# Designing an antibody Fv against a bacterial four helix bundle protein

Target, the four helix bundle protein: MAHLKLDELVVYRRSEELADHCWNLVWAWDSFARETVGRQLIRAADSIGANIAEGFGRASTADNQRFVRIARGSLYEVRHFLRRADARGLVGEREKKRLREITCELPRLLNGYLRSLKCASVVAEQGP

Starting Fv, with the heavy and light chains each numbered sequentially: VH: QVQLQQSGADLVRPGASVKLSCTASGFGYKLYDMHWVKQRPEQGLEWIGRIDPYLPEIKYAPKFQDKATLTADTSSNTAYLQLSSLTSEDTAVYYCGRANALDSWGQGTTLTVSS VL: DIVMTQSQKLMSTSVGDRVSITCKASQIVDKYLAWYQQKPGQSPKPLIYLTSTQHTGVPDRFTGSGSGTDFTLTINNVQSDDLADYFCLQQGNNPYTFGAGTKLELK

Modelled complex:
């Protein structure tokens, strides 16, 4: 992970893609939906990338892993609010398909990133 | 699915006022934000403004600030466009459209202003 | 007001062709660009919003692209039912403004 830039992380780019899709979905709604379920969905979606970025900026691998786990929690929150939006007729069939693809891929990417940090953590924390 | 039903065609004299209506229906839907659009062959489509009784907020395009008045009755899910001091330039088809994406449009109301 | 320019007012095409309709904004409108279809005597029907997001029920052959000031609606595999006027709408700045339209006709 040395020399890797934040915007080169696949998991980070995919989290931004999910957040953009959620933004586009919510933007189209009426004002009531935007100010209720929409606000919660957008906050959760943006939190995924924000927590990946926070962890990336931390000095210790353990802190990084903690924030990546928080990002994973935010992903589950996104899935929750998407289910609530869908139940209320706010999600079209084409957007359901696209969001399913990303929300199924992103857990795998987050877990893979955590594993890569676990290996780096073992090496970095071995003292004299 | 939301359906928007607009009031019927109207023929009015110059100098009068008219109030056009747009009623939203559909399971579980309430009237929130509604846009109004004017269409003439030579000027095309022109956005008049938006009313949102939830926020609340009313915004007008500057061209229509002194011509149009947007109101809403949330109990009947009906939005209204009132046009005042009518001239021949107000002869047009007027549409309502809902939500930020304008994802549903009414059928249009033809207004004719003639002496 | 932001002026939306659709430089081609009329385009002739054939069934099965790929057609690109352009729209240029006089200022940056970010991604807040929509496309509408209108047939004679009918209200506008939404196709695309936020540059590239297809509205529910819109066939996959309609796609949107672009950024900033330059935007394109692409119709792949044109069908006879696609004979209509096509308008862009910017929602990046108040007031919202429409392009003058592009009429698509079949040869």
């Amino acid at each position: 992970m040395a020399h890797l830039k934040l915007d080169e992380l696949v998991v980070y780019r995919r989290s931004e893609e999910l957040a953009d899709h959620c933004w586009n979905l919510v933007w189209a709604w009426d004002s009531f939906a935007r100010e209720t379920v929409g606000r919660q969905l957008i906050r959760a979606a943006d939190s995924i990338g924000a927590n990946i970025a926070e962890g990336f900026g931390r000095a210790s691998t353990a802190d990084n892993q903690r924030f990546v786990r928080i990002a994973r929690g935010s992903l589950y929150e996104v899935r929750h609010f998407l289910r609530r939006a869908d139940a209320r007729g706010l999600v079209g069939e084409r957007e359901k398909k696209r969001l399913r693809e990303i929300t199924c891929e992103l857990p795998r990417l987050l877990n893979g990133y955590l594993r890569s940090l676990k290996c780096a953590s073992v090496v970095a924390e071995q003292g004299p | 699915q939301v359906q928007l039903q607009q009031s019927g065609a109207d023929l009015v004299r110059p100098g009068a006022s008219v109030k056009l209506s747009c009623t939203a229906s559909g399971f579980g839907y309430k009237l929130y934000d509604m846009h109004w659009v004017k269409q003439r062959p030579e000027q095309g489509l022109e956005w008049i403004g938006r009313i949102d009784p939830y926020l609340p907020e009313i915004k007008y395009a500057p061209k229509f600030q002194d011509k149009a008045t947007l109101t809403a009755d949330t109990s009947s899910n009906t939005a209204y466009l009132q046009l005042s001091s009518l001239t021949s330039e107000d002869t047009a088809v007027y549409y309502c459209g809902r939500a930020n994406a304008l994802d549903s449009w009414g059928q249009g109301t033809t207004l004719t202003v003639s002496s | 007001d932001i002026v939306m320019t659709q430089s081609q007012k009329l385009m002739s095409t054939s069934v099965g062709d790929r057609v690109s309709i352009t729209c240029k904004a006089s200022q940056i409108v970010d991604k807040y660009l929509a496309w509408y279809q209108q047939k004679p005597g009918q209200s506008p029907k939404p196709l695309i919003y936020l540059t590239s997001t297809q509205h529910t029920g819109v066939p996959d052959r309609f796609t949107g692209s672009g950024s900033g000031t330059d935007f394109t609606l692409t119709i792949n595999n044109v069908q006879s039912d696609d004979l209509a006027d096509y308008f862009c709408l910017q929602q990046g700045n108040n007031p919202y403004t429409f392009g003058a339209g592009t009429k698509l006709e079949l040869k």

Every structure and binding outcome here comes from prediction, and nothing has been measured.

## Mutant 1

Q: What happens when the starting design, our first reference, changes from Y to R at heavy position 54?

A: Predicted binding stays about the same, so the reference stands. Heavy Y54, in CDR-H2, rests against target F32, whereas arginine finds no lasting partner. The hydrogen bond from light T53 to target N24 also disappears. Neither contact seems essential.

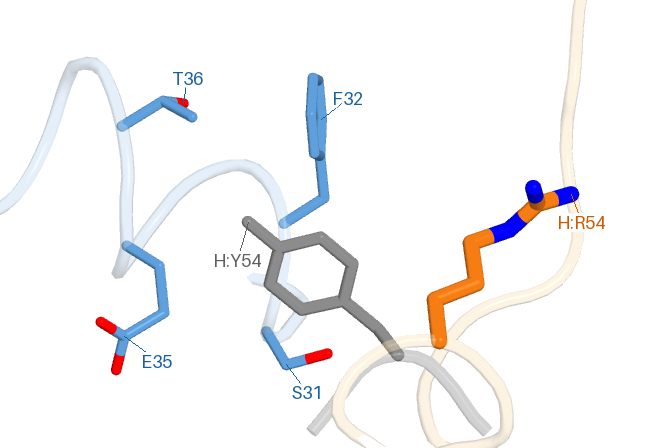
Y to R at heavy position 54 near target S31, F32, E35 and T36, with the old side chain gray, the new one orange and the target's residues blue. Only one of the repeated predictions is pictured each time, with dashes for its possible hydrogen bonds; only those that persist from model to model count as bonds in the text.

## Mutant 2

Q: What about Y to H at heavy position 32, together with T to N at light position 56?

A: The pair leaves predicted binding essentially unchanged and is not kept. In CDR-H1, histidine lies against target D30 and F32 as tyrosine does. In CDR-L2, light T56 only grazes target G92, while asparagine settles against it and hydrogen bonds to target E95. That extra bond brings no net gain.

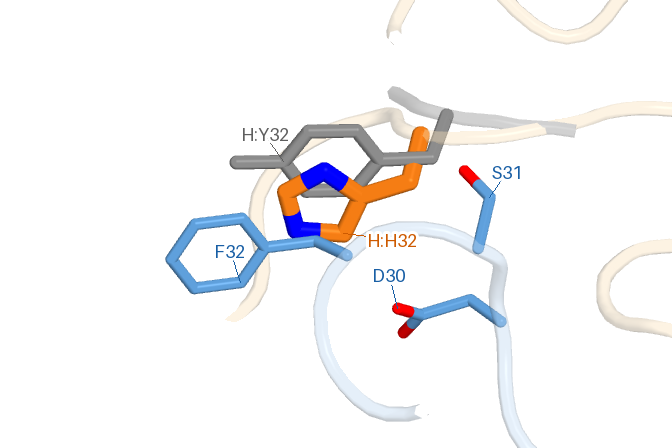
Y to H at heavy position 32, beside target D30, S31 and F32.

## Mutant 3

Q: How does the Fv respond to A to V at heavy position 101 and T to L at light position 53?

A: No real change in binding is predicted, and the reference remains. The larger valine in CDR-H3 adds target W27 to alanine's contact with A28. Leucine in CDR-L2 touches target N24 but cannot hydrogen bond to it as threonine does, and heavy A99 loses contact with target D30. The gains and losses may cancel.

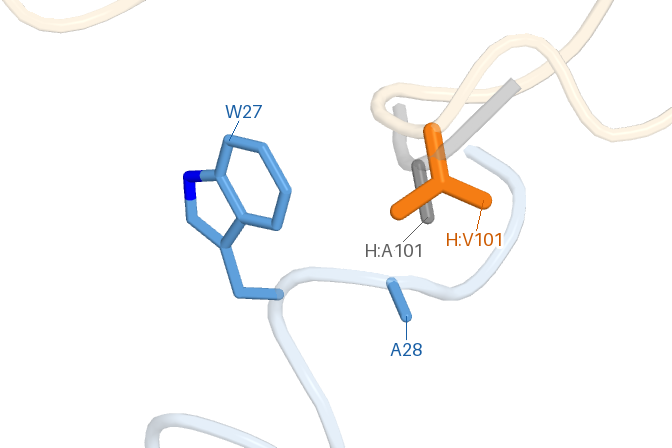
A to V at heavy position 101, with target W27 and A28.

## Mutant 4

Q: What follows from D to N at heavy position 52?

A: This substitution is predicted to diminish binding and is dropped. Both side chains hydrogen bond from CDR-H2 to target S31, and heavy D33 even gains a bond to that serine, so the contacts do not explain the loss. Aspartate's charge may matter, perhaps because target R34 is nearby.

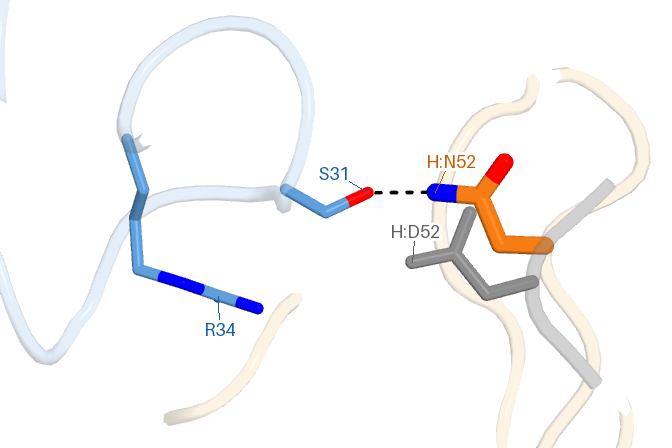
D to N at heavy position 52, near target S31 and R34.

## Mutant 5

Q: What is the effect of Y to A at heavy position 54?

A: Predicted binding holds level, and the reference is unchanged. Alanine gives up the ring's contact with target F32, and light T53 again loses its bond to target N24. As with arginine, the aromatic contact appears dispensable.

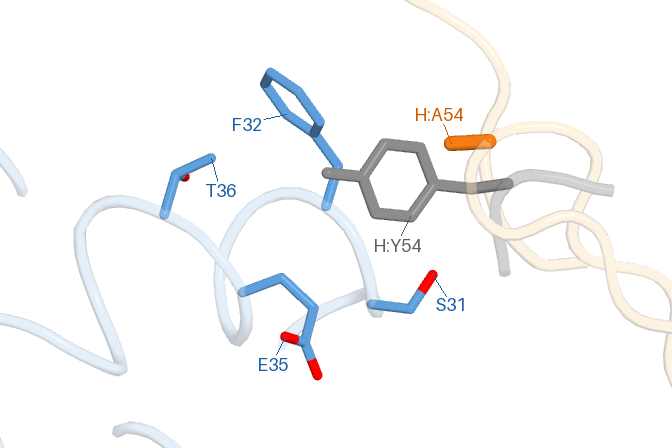
Y to A at heavy position 54, with target S31, F32, E35 and T36.

## Mutant 6

Q: And Y to E at heavy position 54?

A: Glutamate is predicted to diminish binding, so tyrosine stays. Contact with target F32 is lost, but arginine and alanine lose it without penalty. The likelier cause is the negative charge, which target E35 nearby could repel.

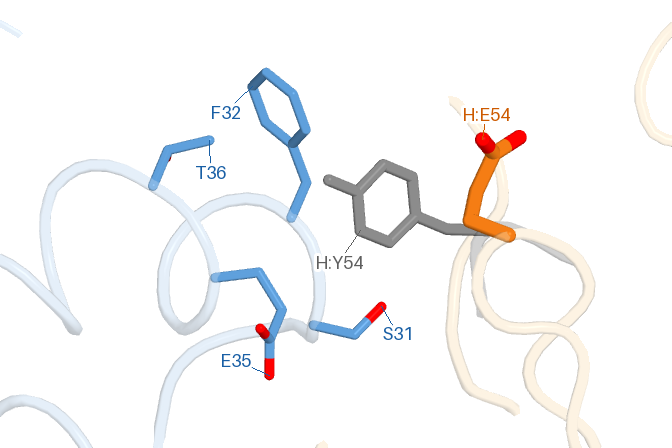
Y to E at heavy position 54, with target S31, F32, E35 and T36.

## Mutant 7

Q: What does L to T at light position 50 do?

A: It makes little difference to predicted binding and is not adopted. Threonine keeps leucine's CDR-L2 contacts with target N24 and W27. Light Y32 gains a hydrogen bond to target W23, while light T53 trades its bond to N24 for contact with target E95. A smaller, uncharged side chain seems to serve equally well against this helix.

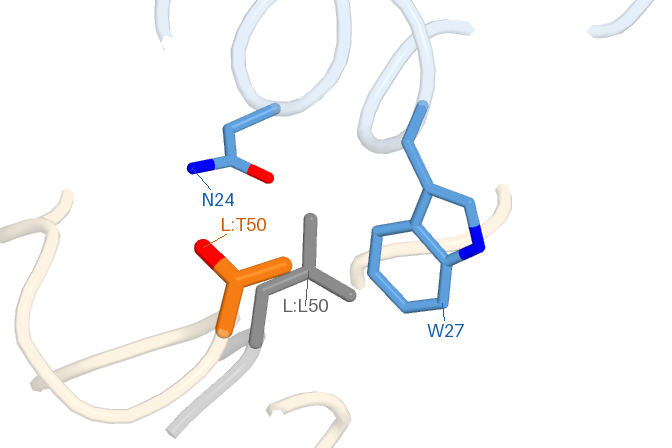
L to T at light position 50, beside target N24 and W27.

## Mutant 8

Q: How does L to K at heavy position 55 fare?

A: Lysine is predicted to boost binding, and this mutant becomes the reference. Old and new side chains alike only brush target E35 from CDR-H2, and light T53 loses its bond to target N24, so no new contact accounts for the gain. Attraction to E35 at a distance is plausible, and it would fit the penalty for glutamate at neighbouring heavy position 54.

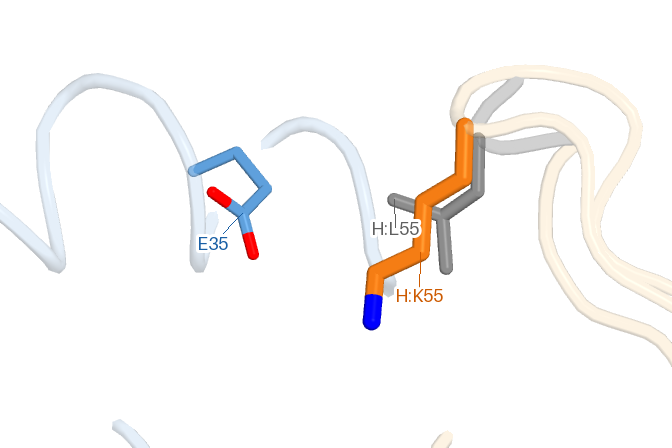
L to K at heavy position 55, near target E35.

## Mutant 9

Q: What comes of Q to L at light position 54?

A: Binding is predicted to be much as before, so the substitution is set aside. Glutamine in CDR-L2 both touches and hydrogen bonds to target R94. Leucine keeps only the nonpolar contact, which suggests that the bond adds little.

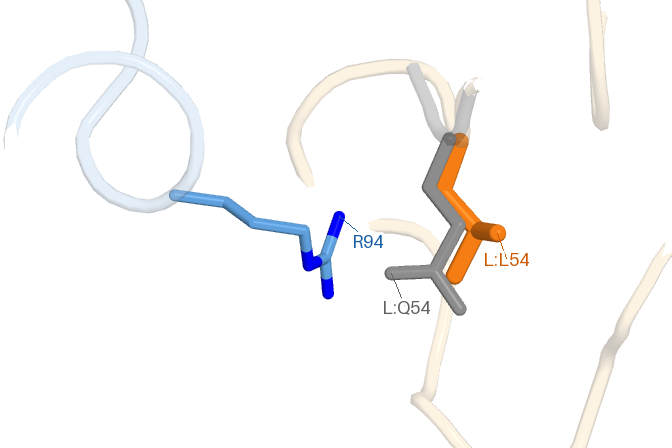
Q to L at light position 54, beside target R94.

## Mutant 10

Q: What if Y to M at heavy position 32 is combined with A to M at heavy position 99?

A: Together they are predicted to diminish binding, and neither is kept. Heavy M32 retains contact with target F32 but lets go of D30. Heavy M99, in CDR-H3, touches target W29 as well as D30. Meanwhile the salt bridge from heavy R98 to target D30 breaks. That is a plausible cause, though it cannot be assigned to either methionine.

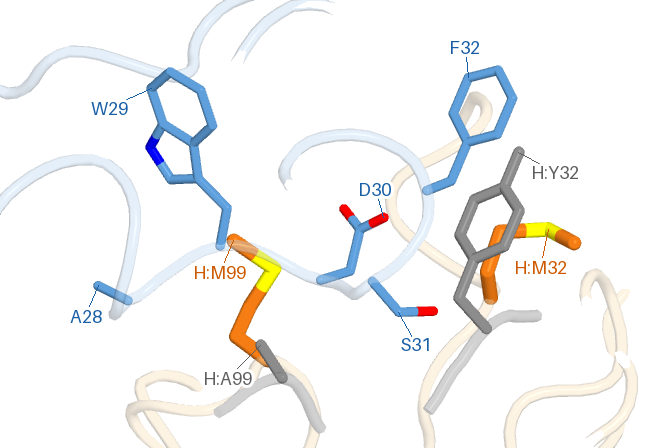
Y to M at heavy position 32 and A to M at heavy position 99, with target A28, W29, D30, S31 and F32.

## Mutant 11

Q: What results from D to T at heavy position 33 with L to H at light position 50?

A: The prediction is sharply diminished binding, and the reference stays. The mutant cannot be placed reliably on the target, so its contacts are unknown. In the reference, heavy D33 in CDR-H1 forms a salt bridge with target R34 and bonds to the S31 backbone, despite sitting near the like charge of target D30. Light L50 lies against target N24 and W27. Threonine cannot make that salt bridge, and histidine may fit poorly by W27, so either could be responsible.

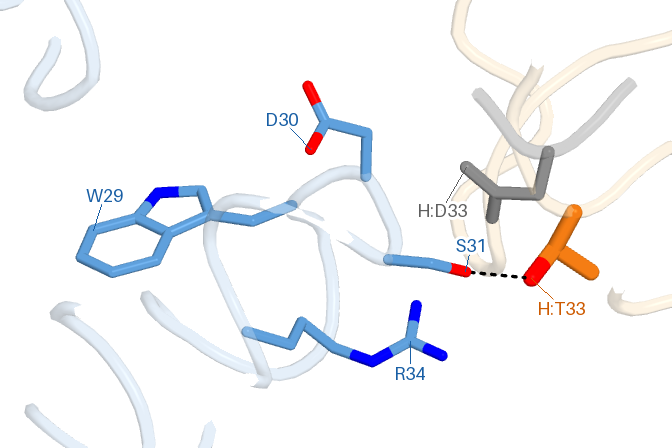
D to T at heavy position 33, with target W29, D30, S31 and R34.

## Mutant 12

Q: Where does Y to F at heavy position 54 lead?

A: Predicted binding hardly moves, and tyrosine is retained. In the current reference its ring contacts target F32 and E35, and phenylalanine does the same. The hydroxyl appears to contribute little.

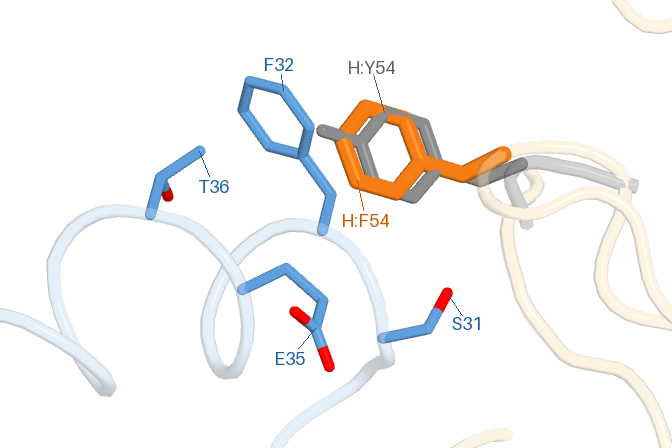
Y to F at heavy position 54, with target S31, F32, E35 and T36.

## Mutant 13

Q: What happens with P to G at heavy position 56 and Y to F at light position 32?

A: This pair is predicted to boost binding, and both substitutions enter the reference. Light F32, in CDR-L1, touches target W23 as well as the W27 that tyrosine reaches. Neither proline nor glycine at heavy position 56 holds a contact with the target. However, heavy K55 now forms a salt bridge with target E35, heavy Y54 meets target S31, and the backbone of heavy N100 bonds to that of target A28.

Glycine may loosen CDR-H2 enough for lysine to reach its partner, and the less polar ring may suit the tryptophans. Neither substitution is tested alone, so the credit cannot be divided.

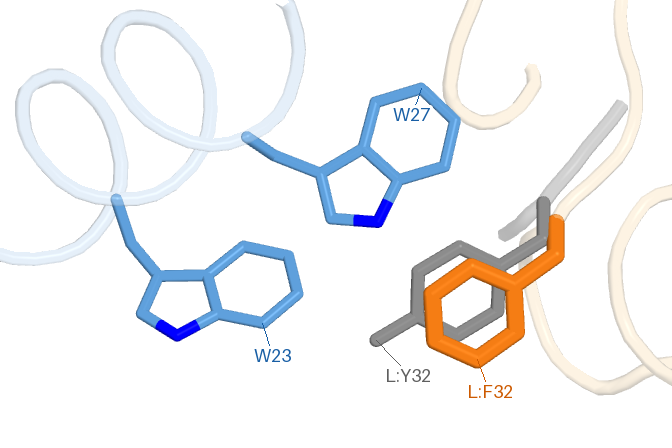
Y to F at light position 32, beside target W23 and W27.

## Mutant 14

Q: How about Y to F at heavy position 32 with L to K at light position 50?

A: Binding is predicted to diminish greatly, and both are discarded. Heavy F32 leaves target F32 and only skims D30. Light K50 hydrogen bonds to target N24 and still touches W27, but loses leucine's contact with W23. Light K31 disengages from target W23 and N24, and heavy N100 loses its backbone bond to target W29. A new contact between heavy Y29 and target L90 does not compensate.

A positive charge beside light K31 and the target's tryptophans may be disruptive, although the heavy substitution could also contribute.

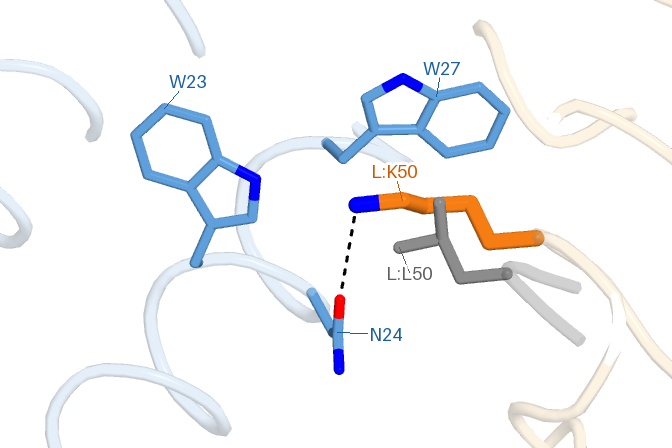
L to K at light position 50, with target W23, N24 and W27.

## Mutant 15

Q: What is the consequence of A to G at heavy position 99?

A: Removing this methyl group is predicted to diminish binding severely, so alanine stays. Its contact with target D30 vanishes. So do the backbone hydrogen bonds from heavy N100 to target A28 and W29, and from heavy A101 to A28. Flexible glycine probably lets CDR-H3 slip out of the shape that pairs with the target's backbone.

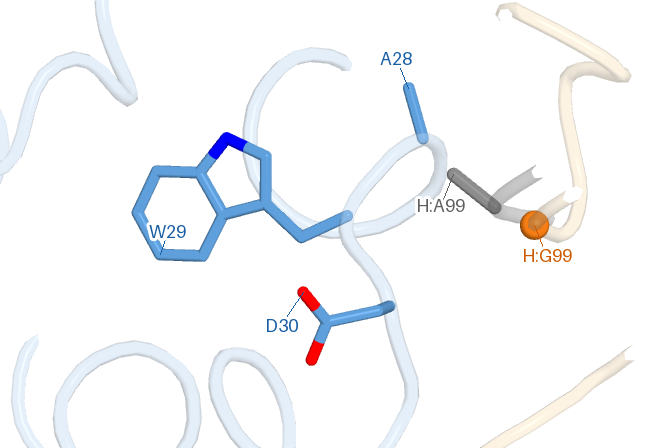
A to G at heavy position 99, near target A28, W29 and D30.

## Mutant 16

Q: What does the Fv make of Y to S at heavy position 32 with Q to L at light position 54?

A: A boost in binding is predicted, and this mutant becomes the reference. Serine replaces the ring's contacts with target D30 and F32 by a hydrogen bond to D30, a natural pairing of hydroxyl and carboxylate. Light L54 again touches target R94 without glutamine's hydrogen bond, and light T53 loses its bond to target N24. Because leucine alone is neutral in mutant 9, serine is the likelier source of the gain, though that comparison uses an earlier reference.

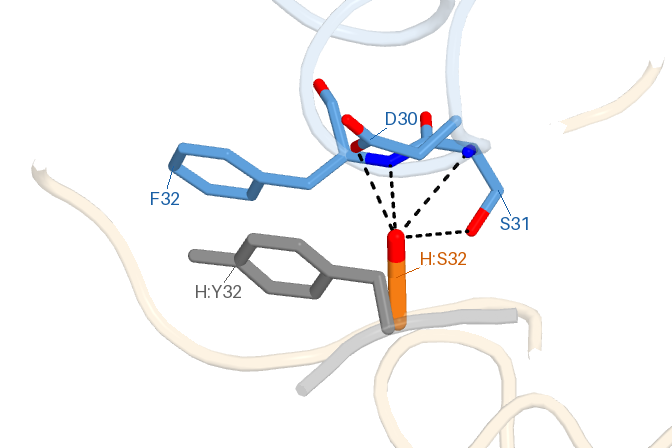
Y to S at heavy position 32, with target D30, S31 and F32.

## The final design

Mutant 16 is the best design overall, with a confidently modelled interface and far better predicted binding than the start. Its heavy chain carries Y to S at position 32, L to K at position 55 and P to G at position 56. Its light chain carries Y to F at position 32 and Q to L at position 54.

Final sequence: VH: QVQLQQSGADLVRPGASVKLSCTASGFGYKLSDMHWVKQRPEQGLEWIGRIDPYKGEIKYAPKFQDKATLTADTSSNTAYLQLSSLTSEDTAVYYCGRANALDSWGQGTTLTVSS VL: DIVMTQSQKLMSTSVGDRVSITCKASQIVDKFLAWYQQKPGQSPKPLIYLTSTLHTGVPDRFTGSGSGTDFTLTINNVQSDDLADYFCLQQGNNPYTFGAGTKLELK

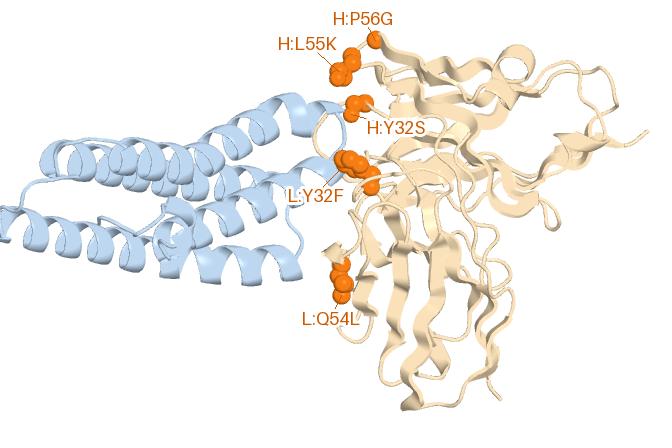
The whole final complex, with the target pale blue, the binder pale orange and the side chains that differ from the start as orange spheres.

## What this target wants from a binder

The predictions favor a polar grip on the target's W29–D30 loop and the helix after it. Target D30 takes a salt bridge from heavy R98 and hydrogen bonds from heavy Y29 and S32. Target S31 and R34 pair with the acidic heavy D52 and D33, while target E35 suits lysine at heavy position 55, here next to a glycine. Alanine at heavy position 99 appears to keep heavy N100 and A101 aligned with the target's backbone.

Against target W23 and W27, the models favor uncharged side chains: phenylalanine at light position 32, tyrosine at 49 and leucine at 50, where threonine is also tolerated. Target R94 pairs with light D60 and accepts glutamine or leucine at light position 54. Heavy position 54 is permissive, taking arginine, alanine or an aromatic ring.

The predictions argue against glycine at heavy position 99, glutamate at heavy 54 and asparagine at heavy 52. Threonine at heavy 33, methionine at heavy 32 or 99, phenylalanine at heavy 32, and histidine or lysine at light 50 also call for caution, though each appears only in a paired substitution.